Biochemist: The target is an archaeal Halobacterial output domain-containing protein, possibly just one domain of it: MEADELQEMLEANGELMVAVADFDQPLELHLHDAEIDEESVRLELTDGVLTFEIDAVTGAWQHTHSLADLGLE

The starting binder is a nanobody: EVQLVESGGGLVQPGRSLTLSCAASGFTVEFNGMGWYRQAPGKQRELVAAILSTITYYADSVKGRFTISRDNAKNSIYLQMNSLRPEDTALYYCAKTESRFSLIEREENYKYWGQGTQVTVSS

The predicted pose of the binder on its target:
């Protein structure tokens, strides 16, 4: 995955789900908590910072919010 | 049998550096999630840093100062601790998780622990 492609998808949607090699669950990125550069992504979490390589990204997709996520159920 | 042996702790002045080492046996560090925890007197144990493959995690209290690394040939992980502060004083533990990283790494996911190595930062 190219850094430019990932950044464009994140900007277009405000948020983005990514799959990272060797990590057993997808990560949710938002414009305010993810910093993408040419080689890596830095993701700010509640109590710490997670860093992974762009080359480790195996997939990226839009997160479709459920009614529960939006507080409507 | 899994064993984790920490070393490298000691008494140092504020602003100095230390490198902690954790030698592992009974499994390969290359393919497993590993972390450093610390526990200060009277406080809960907290995750300081973790590594799985090229994925790294650092607690906010140590980011920019501490670096976790892995040496697959020595089957070891390390914690380079720079710009040490009195609040870094704690018993530091090396730990291995049975699962891959989750968004929030819970202490209960780390099944194997070393004996700990003491780091004391005092003027």
């Amino acid at each position: 995955m190219e850094a430019d492609e990932l950044q464009e998808m994140l900007e277009a949607n405000g948020e983005l789900m990514v799959a990272v090699a060797d990590f057993d669950q997808p990560l949710e990125l938002h414009l305010h908590d993810a910093e993408i550069d040419e080689e890596s992504v830095r993701l700010e979490l509640t109590d710490g910072v997670l860093t992974f390589e762009i080359d480790a990204v195996t997939g990226a997709w839009q997160h479709t919010h459920s009614l529960a996520d939006l507080g409507l159920e | 049998e899994v064993q984790l042996v920490e070393s490298g702790g000691g008494l140092v002045q504020p602003g100095r550096s230390l490198t902690l080492s954790c030698a592992a046996s009974g499994f390969t560090v290359e393919f497993n999630g590993m972390g450093w925890y610390r526990q200060a007197p009277g406080k809960q144990r907290e995750l300081v840093a973790a590594i799985l493959s090229t994925i790294t995690y650092y607690a906010d209290s140590v980011k920019g100062r501490f670096t976790i690394s892995r040496d697959n040939a020595k089957n070891s992980i390390y914690l380079q601790m720079n710009s040490l502060r009195p609040e870094d004083t704690a018993l530091y533990y090396c730990a291995k998780t049975e699962s891959r990283f989750s968004l929030i790494e819970r202490e209960e996911n780390y099944k194997y622990w070393g004996q700990g190595t003491q780091v004391t930062v005092s003027s």

Where do they meet?

Structural biologist: Every structure and outcome here reflects a prediction model's view, not a laboratory measurement. Numbering runs sequentially along each chain, without an antibody scheme. The binder's CDR2 lies along a target strand, with Thr56 and Tyr58 making backbone hydrogen bonds to target Thr51 and Val49. Its side chains meet a hydrophobic patch including target Phe23, Leu45 and Leu50, while CDR3 reaches the acidic loop carrying target Asp22 and Asp24.

Biochemist: The first trial mutates the binder with Tyr58Phe + Ser102Val. Tyr58 has that backbone bond to target Val49, and Ser102, in CDR3, grazes target Phe23. Is the variant predicted to bind worse than the start?

Structural biologist: Yes, far worse, with no reliable placement on the target. Phenylalanine could make the same backbone bond, but this pair alone cannot tell us which mutation is responsible.

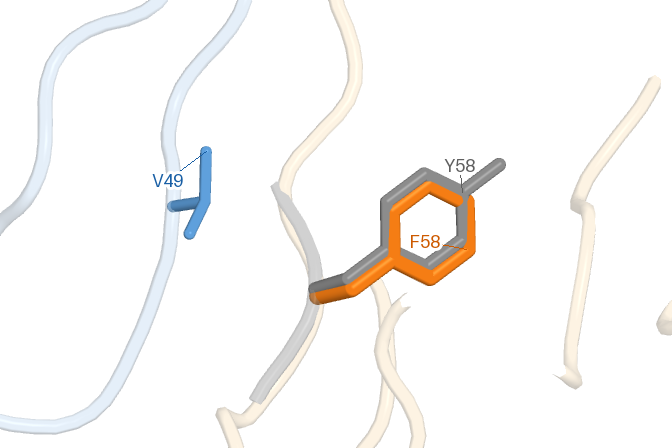
Tyr58Phe is overlaid on the earlier pose near target Val49, with the old side chain gray, the new one orange and target residues blue. Only one of the repeated predictions is pictured each time, with dashes for its possible hydrogen bonds; the text goes by what most predictions agree on, which may be fewer bonds.

Biochemist: Then take Ser102Val alone, beside target Phe23. Is the prediction gain, loss or no change?

Structural biologist: A large loss, again without a dependable pose. Valine is enough to do the damage, so the effect of Tyr58Phe remains unknown.

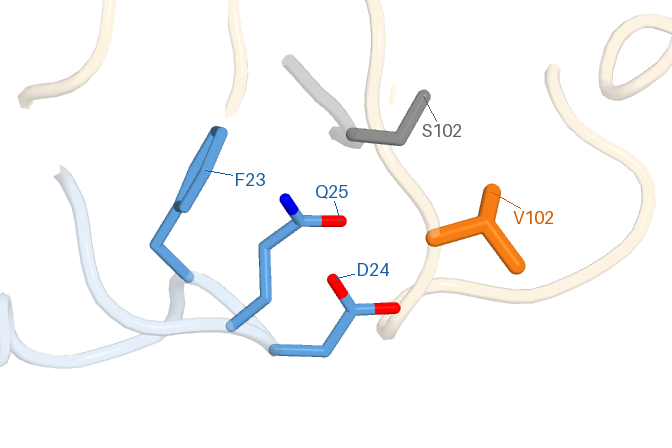
Ser102Val is overlaid on the earlier pose near target Phe23, Asp24 and Gln25.

Biochemist: In CDR2, Tyr57 rests against target Leu45 and Gly48. Is Tyr57Trp likely to make the binder stickier?

Structural biologist: No, it is predicted to be much less sticky, and its docking becomes uncertain. The larger indole may not fit where tyrosine lies against the target strand.

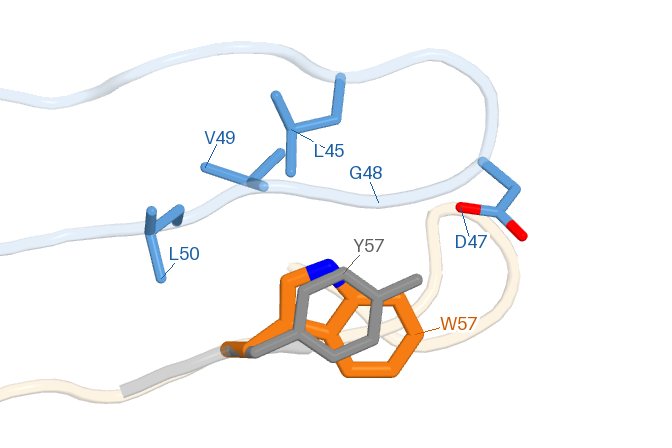
Tyr57Trp is shown with target Leu45 and Asp47 through Leu50.

Biochemist: Ser102Leu puts a longer hydrophobic side chain where serine skims target Phe23. Is predicted binding up, down or flat?

Structural biologist: Sharply down, with no convincing complex. Being near an aromatic ring apparently does not make this position a hydrophobic pocket.

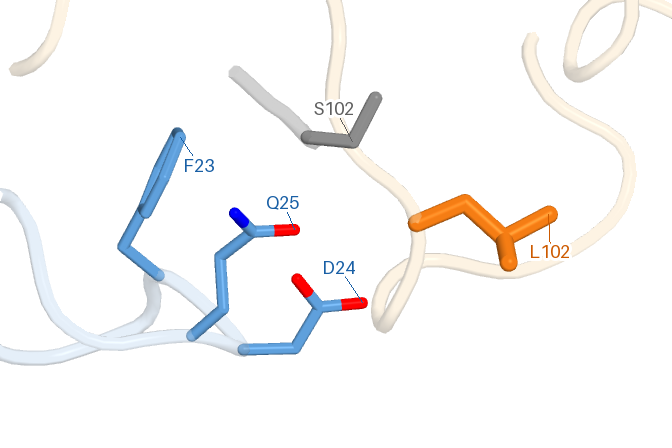
Ser102Leu is superimposed on the earlier pose beside target Phe23, Asp24 and Gln25.

Biochemist: Ser102Gln keeps that neighbor of target Phe23 polar. Does modelled binding drop?

Structural biologist: Yes, steeply, and the pose is again unreliable. Polarity alone cannot replace serine in this background, and its faint contact does not explain why. The starting design remains the incumbent.

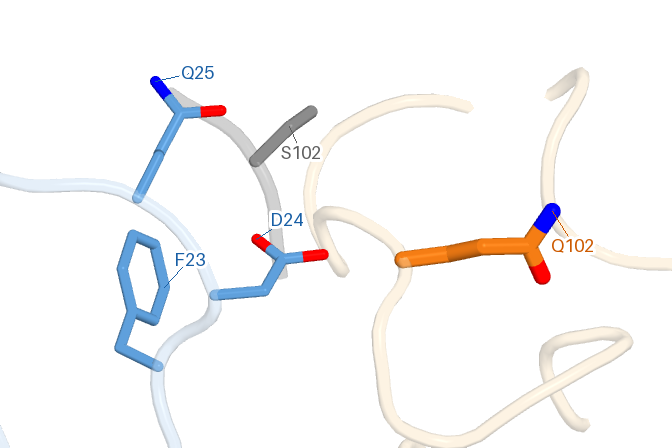
Ser102Gln is overlaid on the earlier pose beside target Phe23, Asp24 and Gln25.

Biochemist: Ala59, in CDR2, brushes target Asp47 and Gly48. What is the expected outcome of Ala59Gly?

Structural biologist: Probably improved binding, and it becomes the incumbent. Glycine keeps those light contacts, but others shift. Binder Thr54 gains a hydrogen bond to target Glu53, and binder Leu103 settles against target Gln25. Meanwhile, binder Ser53 loses its hydrogen bond and close contact with target Asp22, and binder Ile55 leaves target Val20. Glycine's backbone freedom may let the interface reseat.

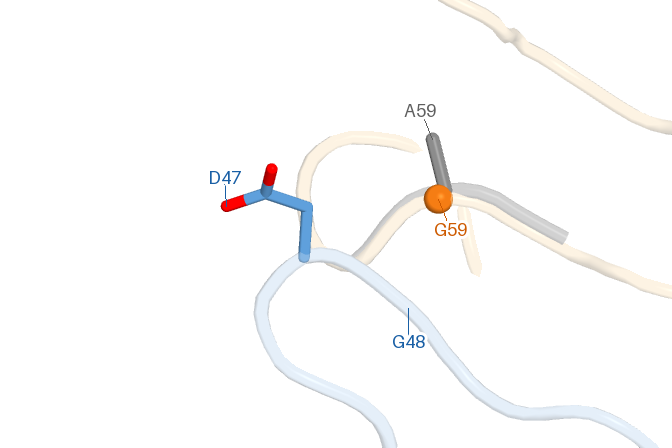
Ala59Gly is shown with target Asp47 and Gly48.

Biochemist: With Gly59 carried forward, Glu105His changes a CDR3 residue lying against target Leu45. Is it predicted to bind worse than the incumbent?

Structural biologist: No, better, so His105 is kept. It still contacts target Leu45. A largely neutral ring plausibly suits that hydrophobic surface better than a carboxylate does, especially on such an acidic target.

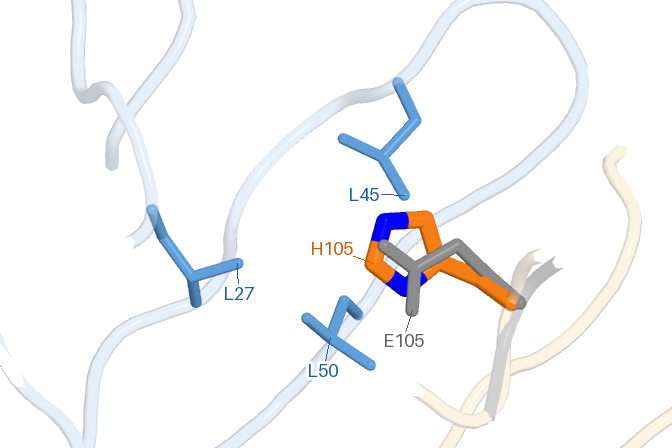
Glu105His is shown with target Leu27, Leu45 and Leu50.

Biochemist: Phe101, in CDR3, leans on target Asp24 and shares a backbone hydrogen bond with it. Gain, loss or no change from Phe101Tyr?

Structural biologist: Essentially no predicted change, so the incumbent stays. Both contacts persist, and the added hydroxyl seems to contribute little.

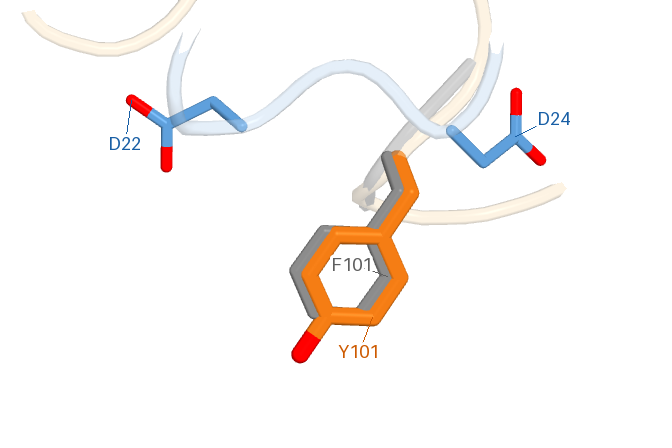
Phe101Tyr is shown with target Asp22 and Asp24.

Biochemist: His105Val replaces the ring against target Leu45 with a small branched side chain. Is that likely to be stickier?

Structural biologist: No, the prediction is far less sticky, with no trustworthy pose. Removing glutamate's charge therefore seems insufficient to explain histidine's advantage. Its reach or flat shape may matter too.

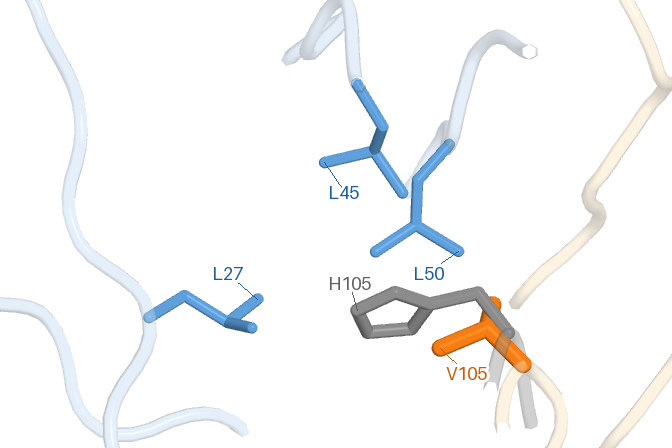
His105Val is shown with target Leu27, Leu45 and Leu50.

Biochemist: Ile55, in CDR2, now nestles among target Phe23, Leu50 and Phe52. Up, down or flat after Ile55Leu?

Structural biologist: Predicted binding is far down. Leucine touches the same target residues, so the contacts do not explain it. Perhaps isoleucine's branch next to the backbone fits this patch better or favors the extended chain.

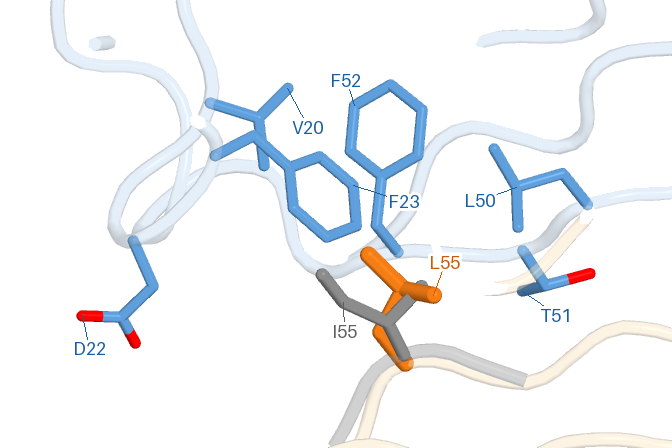
Ile55Leu is shown among target residues including Phe23, Leu50 and Phe52.

Biochemist: Binder Tyr57 contacts target Leu45 and Gly48, and now hydrogen bonds to that glycine's backbone. Judge Tyr57Asp: does computed binding drop?

Structural biologist: Yes, heavily, and the binder has no clear placement. Aspartate removes the ring and brings negative charge toward a hydrophobic surface near target Asp47. Either change could be costly.

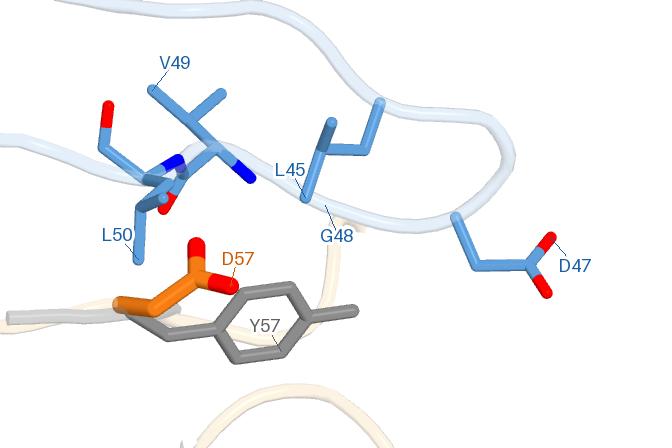
Tyr57Asp is overlaid on the earlier pose near target Leu45 and Asp47 through Leu50.

Biochemist: Binder Ser53, in CDR2, now only grazes target Asp22, while binder Phe101 has its packing and backbone bond with target Asp24. What is expected from Ser53Lys + Phe101Gly?

Structural biologist: Probably improved binding, and both mutations join the incumbent. Lys53 lies against target Asp22 and forms a salt bridge with it. Gly101 gives up the packing but retains the backbone bond. Binder Tyr57 also gains contact with target Val49, and binder Leu103 with target Leu27. Charge pairing is an appealing explanation, but glycine may also relax CDR3, and neither mutation is isolated.

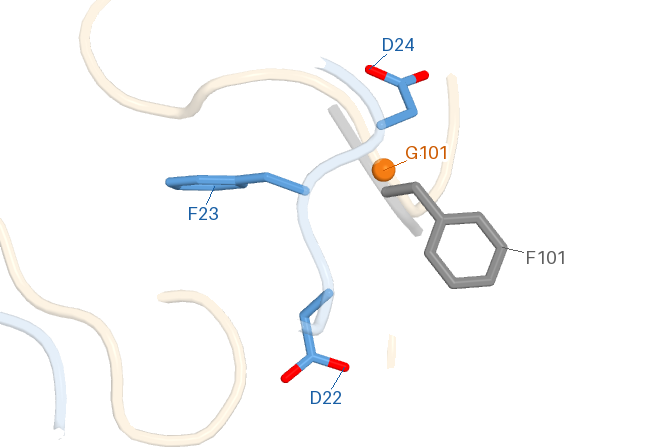
Phe101Gly is shown with target Asp22, Phe23 and Asp24.

Biochemist: Leu52Phe + Lys53Phe changes neighbors in CDR2. Leu52 sits against target Asp22 and Phe23, and Lys53 makes that salt bridge. Is the variant predicted to bind worse?

Structural biologist: Yes, far worse, without a credible pose. Phenylalanine cannot form the salt bridge, and two rings may crowd the target loop, though their effects cannot be separated.

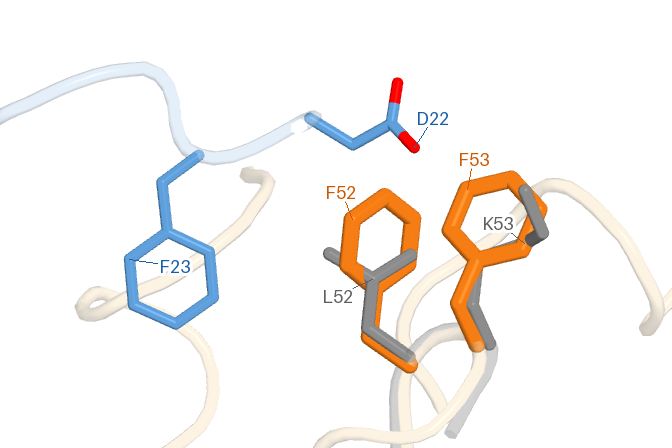
Leu52Phe + Lys53Phe is shown with target Asp22 and Phe23.

Biochemist: Binder Ser102 now lightly touches target Phe23 and Asp24. Gain, loss or no change from Ser102Arg?

Structural biologist: No appreciable change in predicted binding, so serine stays. Arginine forms a salt bridge with target Asp24, perhaps offset by the cost of desolvating and ordering it. This argues against a simple size limit here, although the other substitutions at 102 belong to a different background.

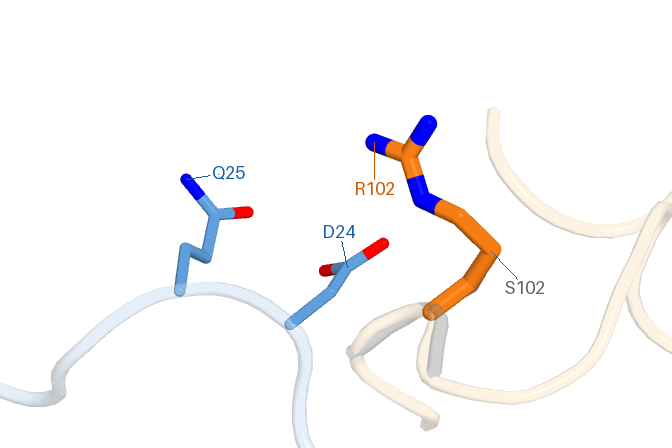
Ser102Arg is shown with target Asp24 and Gln25.

Biochemist: Arg100, in CDR3, has a salt bridge to target Asp22 in the starting design, but hardly reaches it in the incumbent. Is Arg100Asn likely to make the binder stickier?

Structural biologist: No, predicted binding is about unchanged, and the mutation is not kept. Asparagine also just brushes target Asp22, while binder Tyr57 loses its contact with target Val49. With binder Lys53 pairing with the aspartate, arginine's charge may be dispensable.

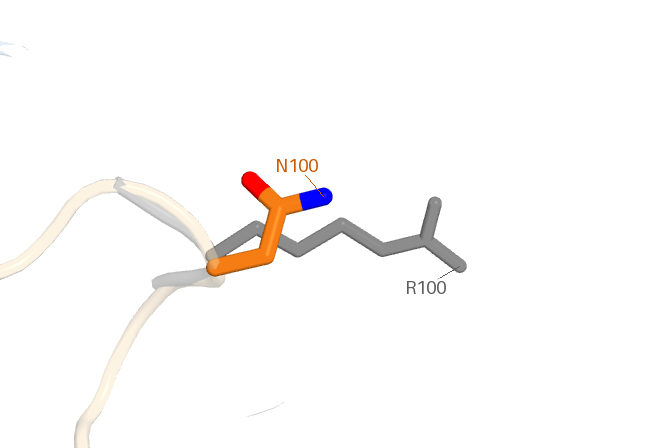
Arg100Asn is shown with no target residue near enough to draw.

Biochemist: And Arg100His, at that same marginal contact with target Asp22: up, down or flat?

Structural biologist: Flat in the prediction, leaving the incumbent in place. Histidine makes a similarly faint contact, consistent with a position now at the edge of the interface.

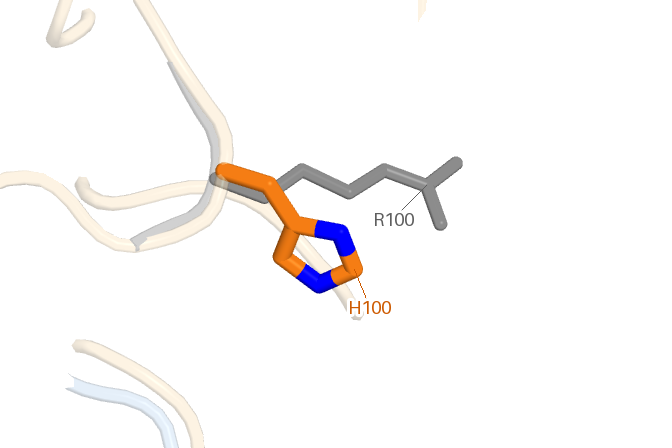
Arg100His is shown with no target residue within drawing range.

Biochemist: Binder Tyr57 now covers target Leu45, Gly48, Val49 and Leu50 and keeps its hydrogen bond, while binder Gly101 bonds to the backbone of target Asp24. Does modelled binding drop with Tyr57Leu + Gly101Lys?

Structural biologist: Yes, greatly, and no dependable complex emerges. Leucine lacks tyrosine's ring and hydroxyl, which fits the other losses at 57, but lysine at 101 could contribute.

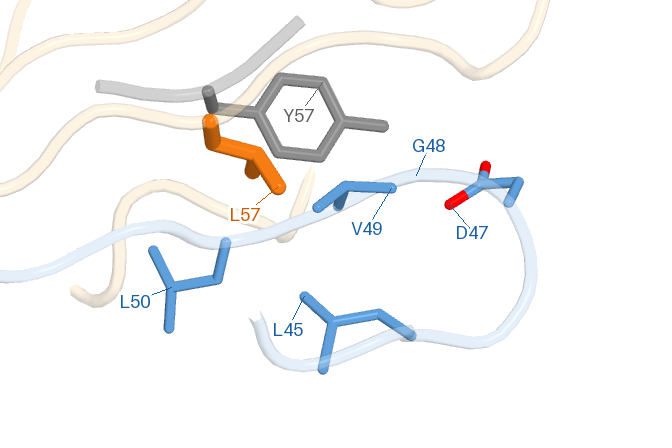
Tyr57Leu is shown with target Leu45 and Asp47 through Leu50.

Biochemist: Binder Ile55 sits among target Phe23, Leu50 and Phe52, and Ser99, in CDR3, skims target Asp24. What is the expected outcome of Ile55Lys + Ser99Lys?

Structural biologist: Probably much diminished binding, with the pose left uncertain. Burying a charge in the hydrophobic patch is a plausible cause, even on an acidic target, but neither lysine is assessed alone.

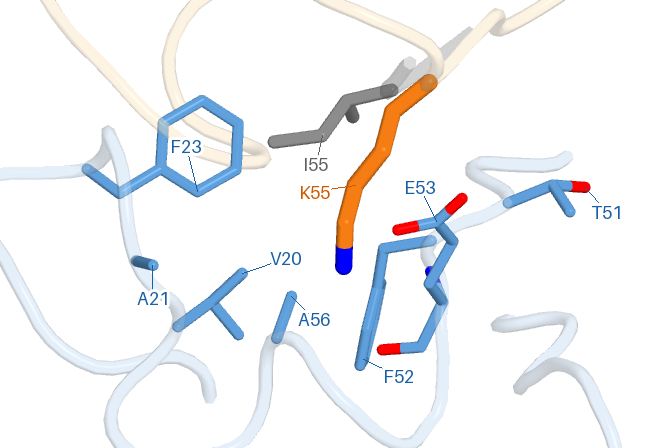
Ile55Lys is overlaid on the earlier pose near target residues including Val20, Phe23, Phe52 and Glu53.

Biochemist: Which design is best overall?

Structural biologist: The one carrying Ser53Lys + Ala59Gly + Phe101Gly + Glu105His. It has a confidently modelled interface and is predicted to bind far better than the start. Its sequence is: EVQLVESGGGLVQPGRSLTLSCAASGFTVEFNGMGWYRQAPGKQRELVAAILKTITYYGDSVKGRFTISRDNAKNSIYLQMNSLRPEDTALYYCAKTESRGSLIHREENYKYWGQGTQVTVSS

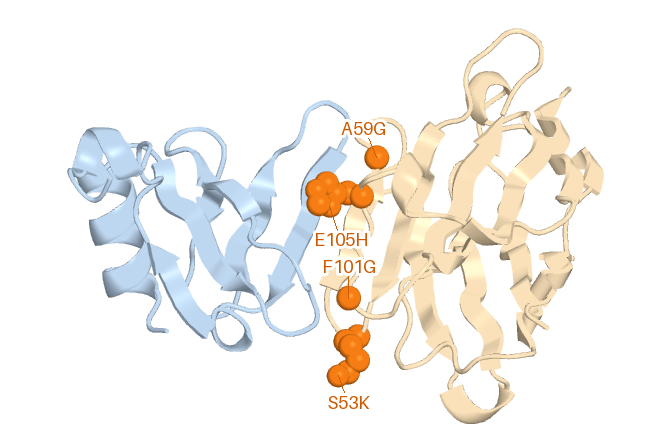
The final complex is shown with the target pale blue, the binder pale orange and the side chains that differ from the start as orange spheres.

Biochemist: So what does this target want from a binder?

Structural biologist: The predictions favor backbone pairing, with binder Thr56, Tyr58 and framework Asp60 bonding to target Thr51, Val49 and Asp47. Beside that, they favor closely fitted side chains: isoleucine at binder 55 against target Phe23, Leu50 and Phe52, tyrosine at binder 57 over target Leu45 and Gly48, and histidine at binder 105 against target Leu45. Binder Leu52, Leu103 and Ile104 complete the cover around target Phe23.

They also favor glycine at binder 59 and, at the acidic loop, binder Lys53 facing target Asp22 together with binder Gly101 bonding to target Asp24. In that setting, binder position 100 tolerates asparagine or histidine, and 102 tolerates arginine, without benefit.

In the binder, the predictions argue against replacing Ile55 or Tyr57 even with similar residues, against valine at 105, and against paired phenylalanines at 52 and 53. Valine, leucine and glutamine at 102 are also disfavored, at least in the starting background. Added positive charge is no general remedy on this acidic target: the favored design places it beside a carboxylate and leaves the hydrophobic fit intact.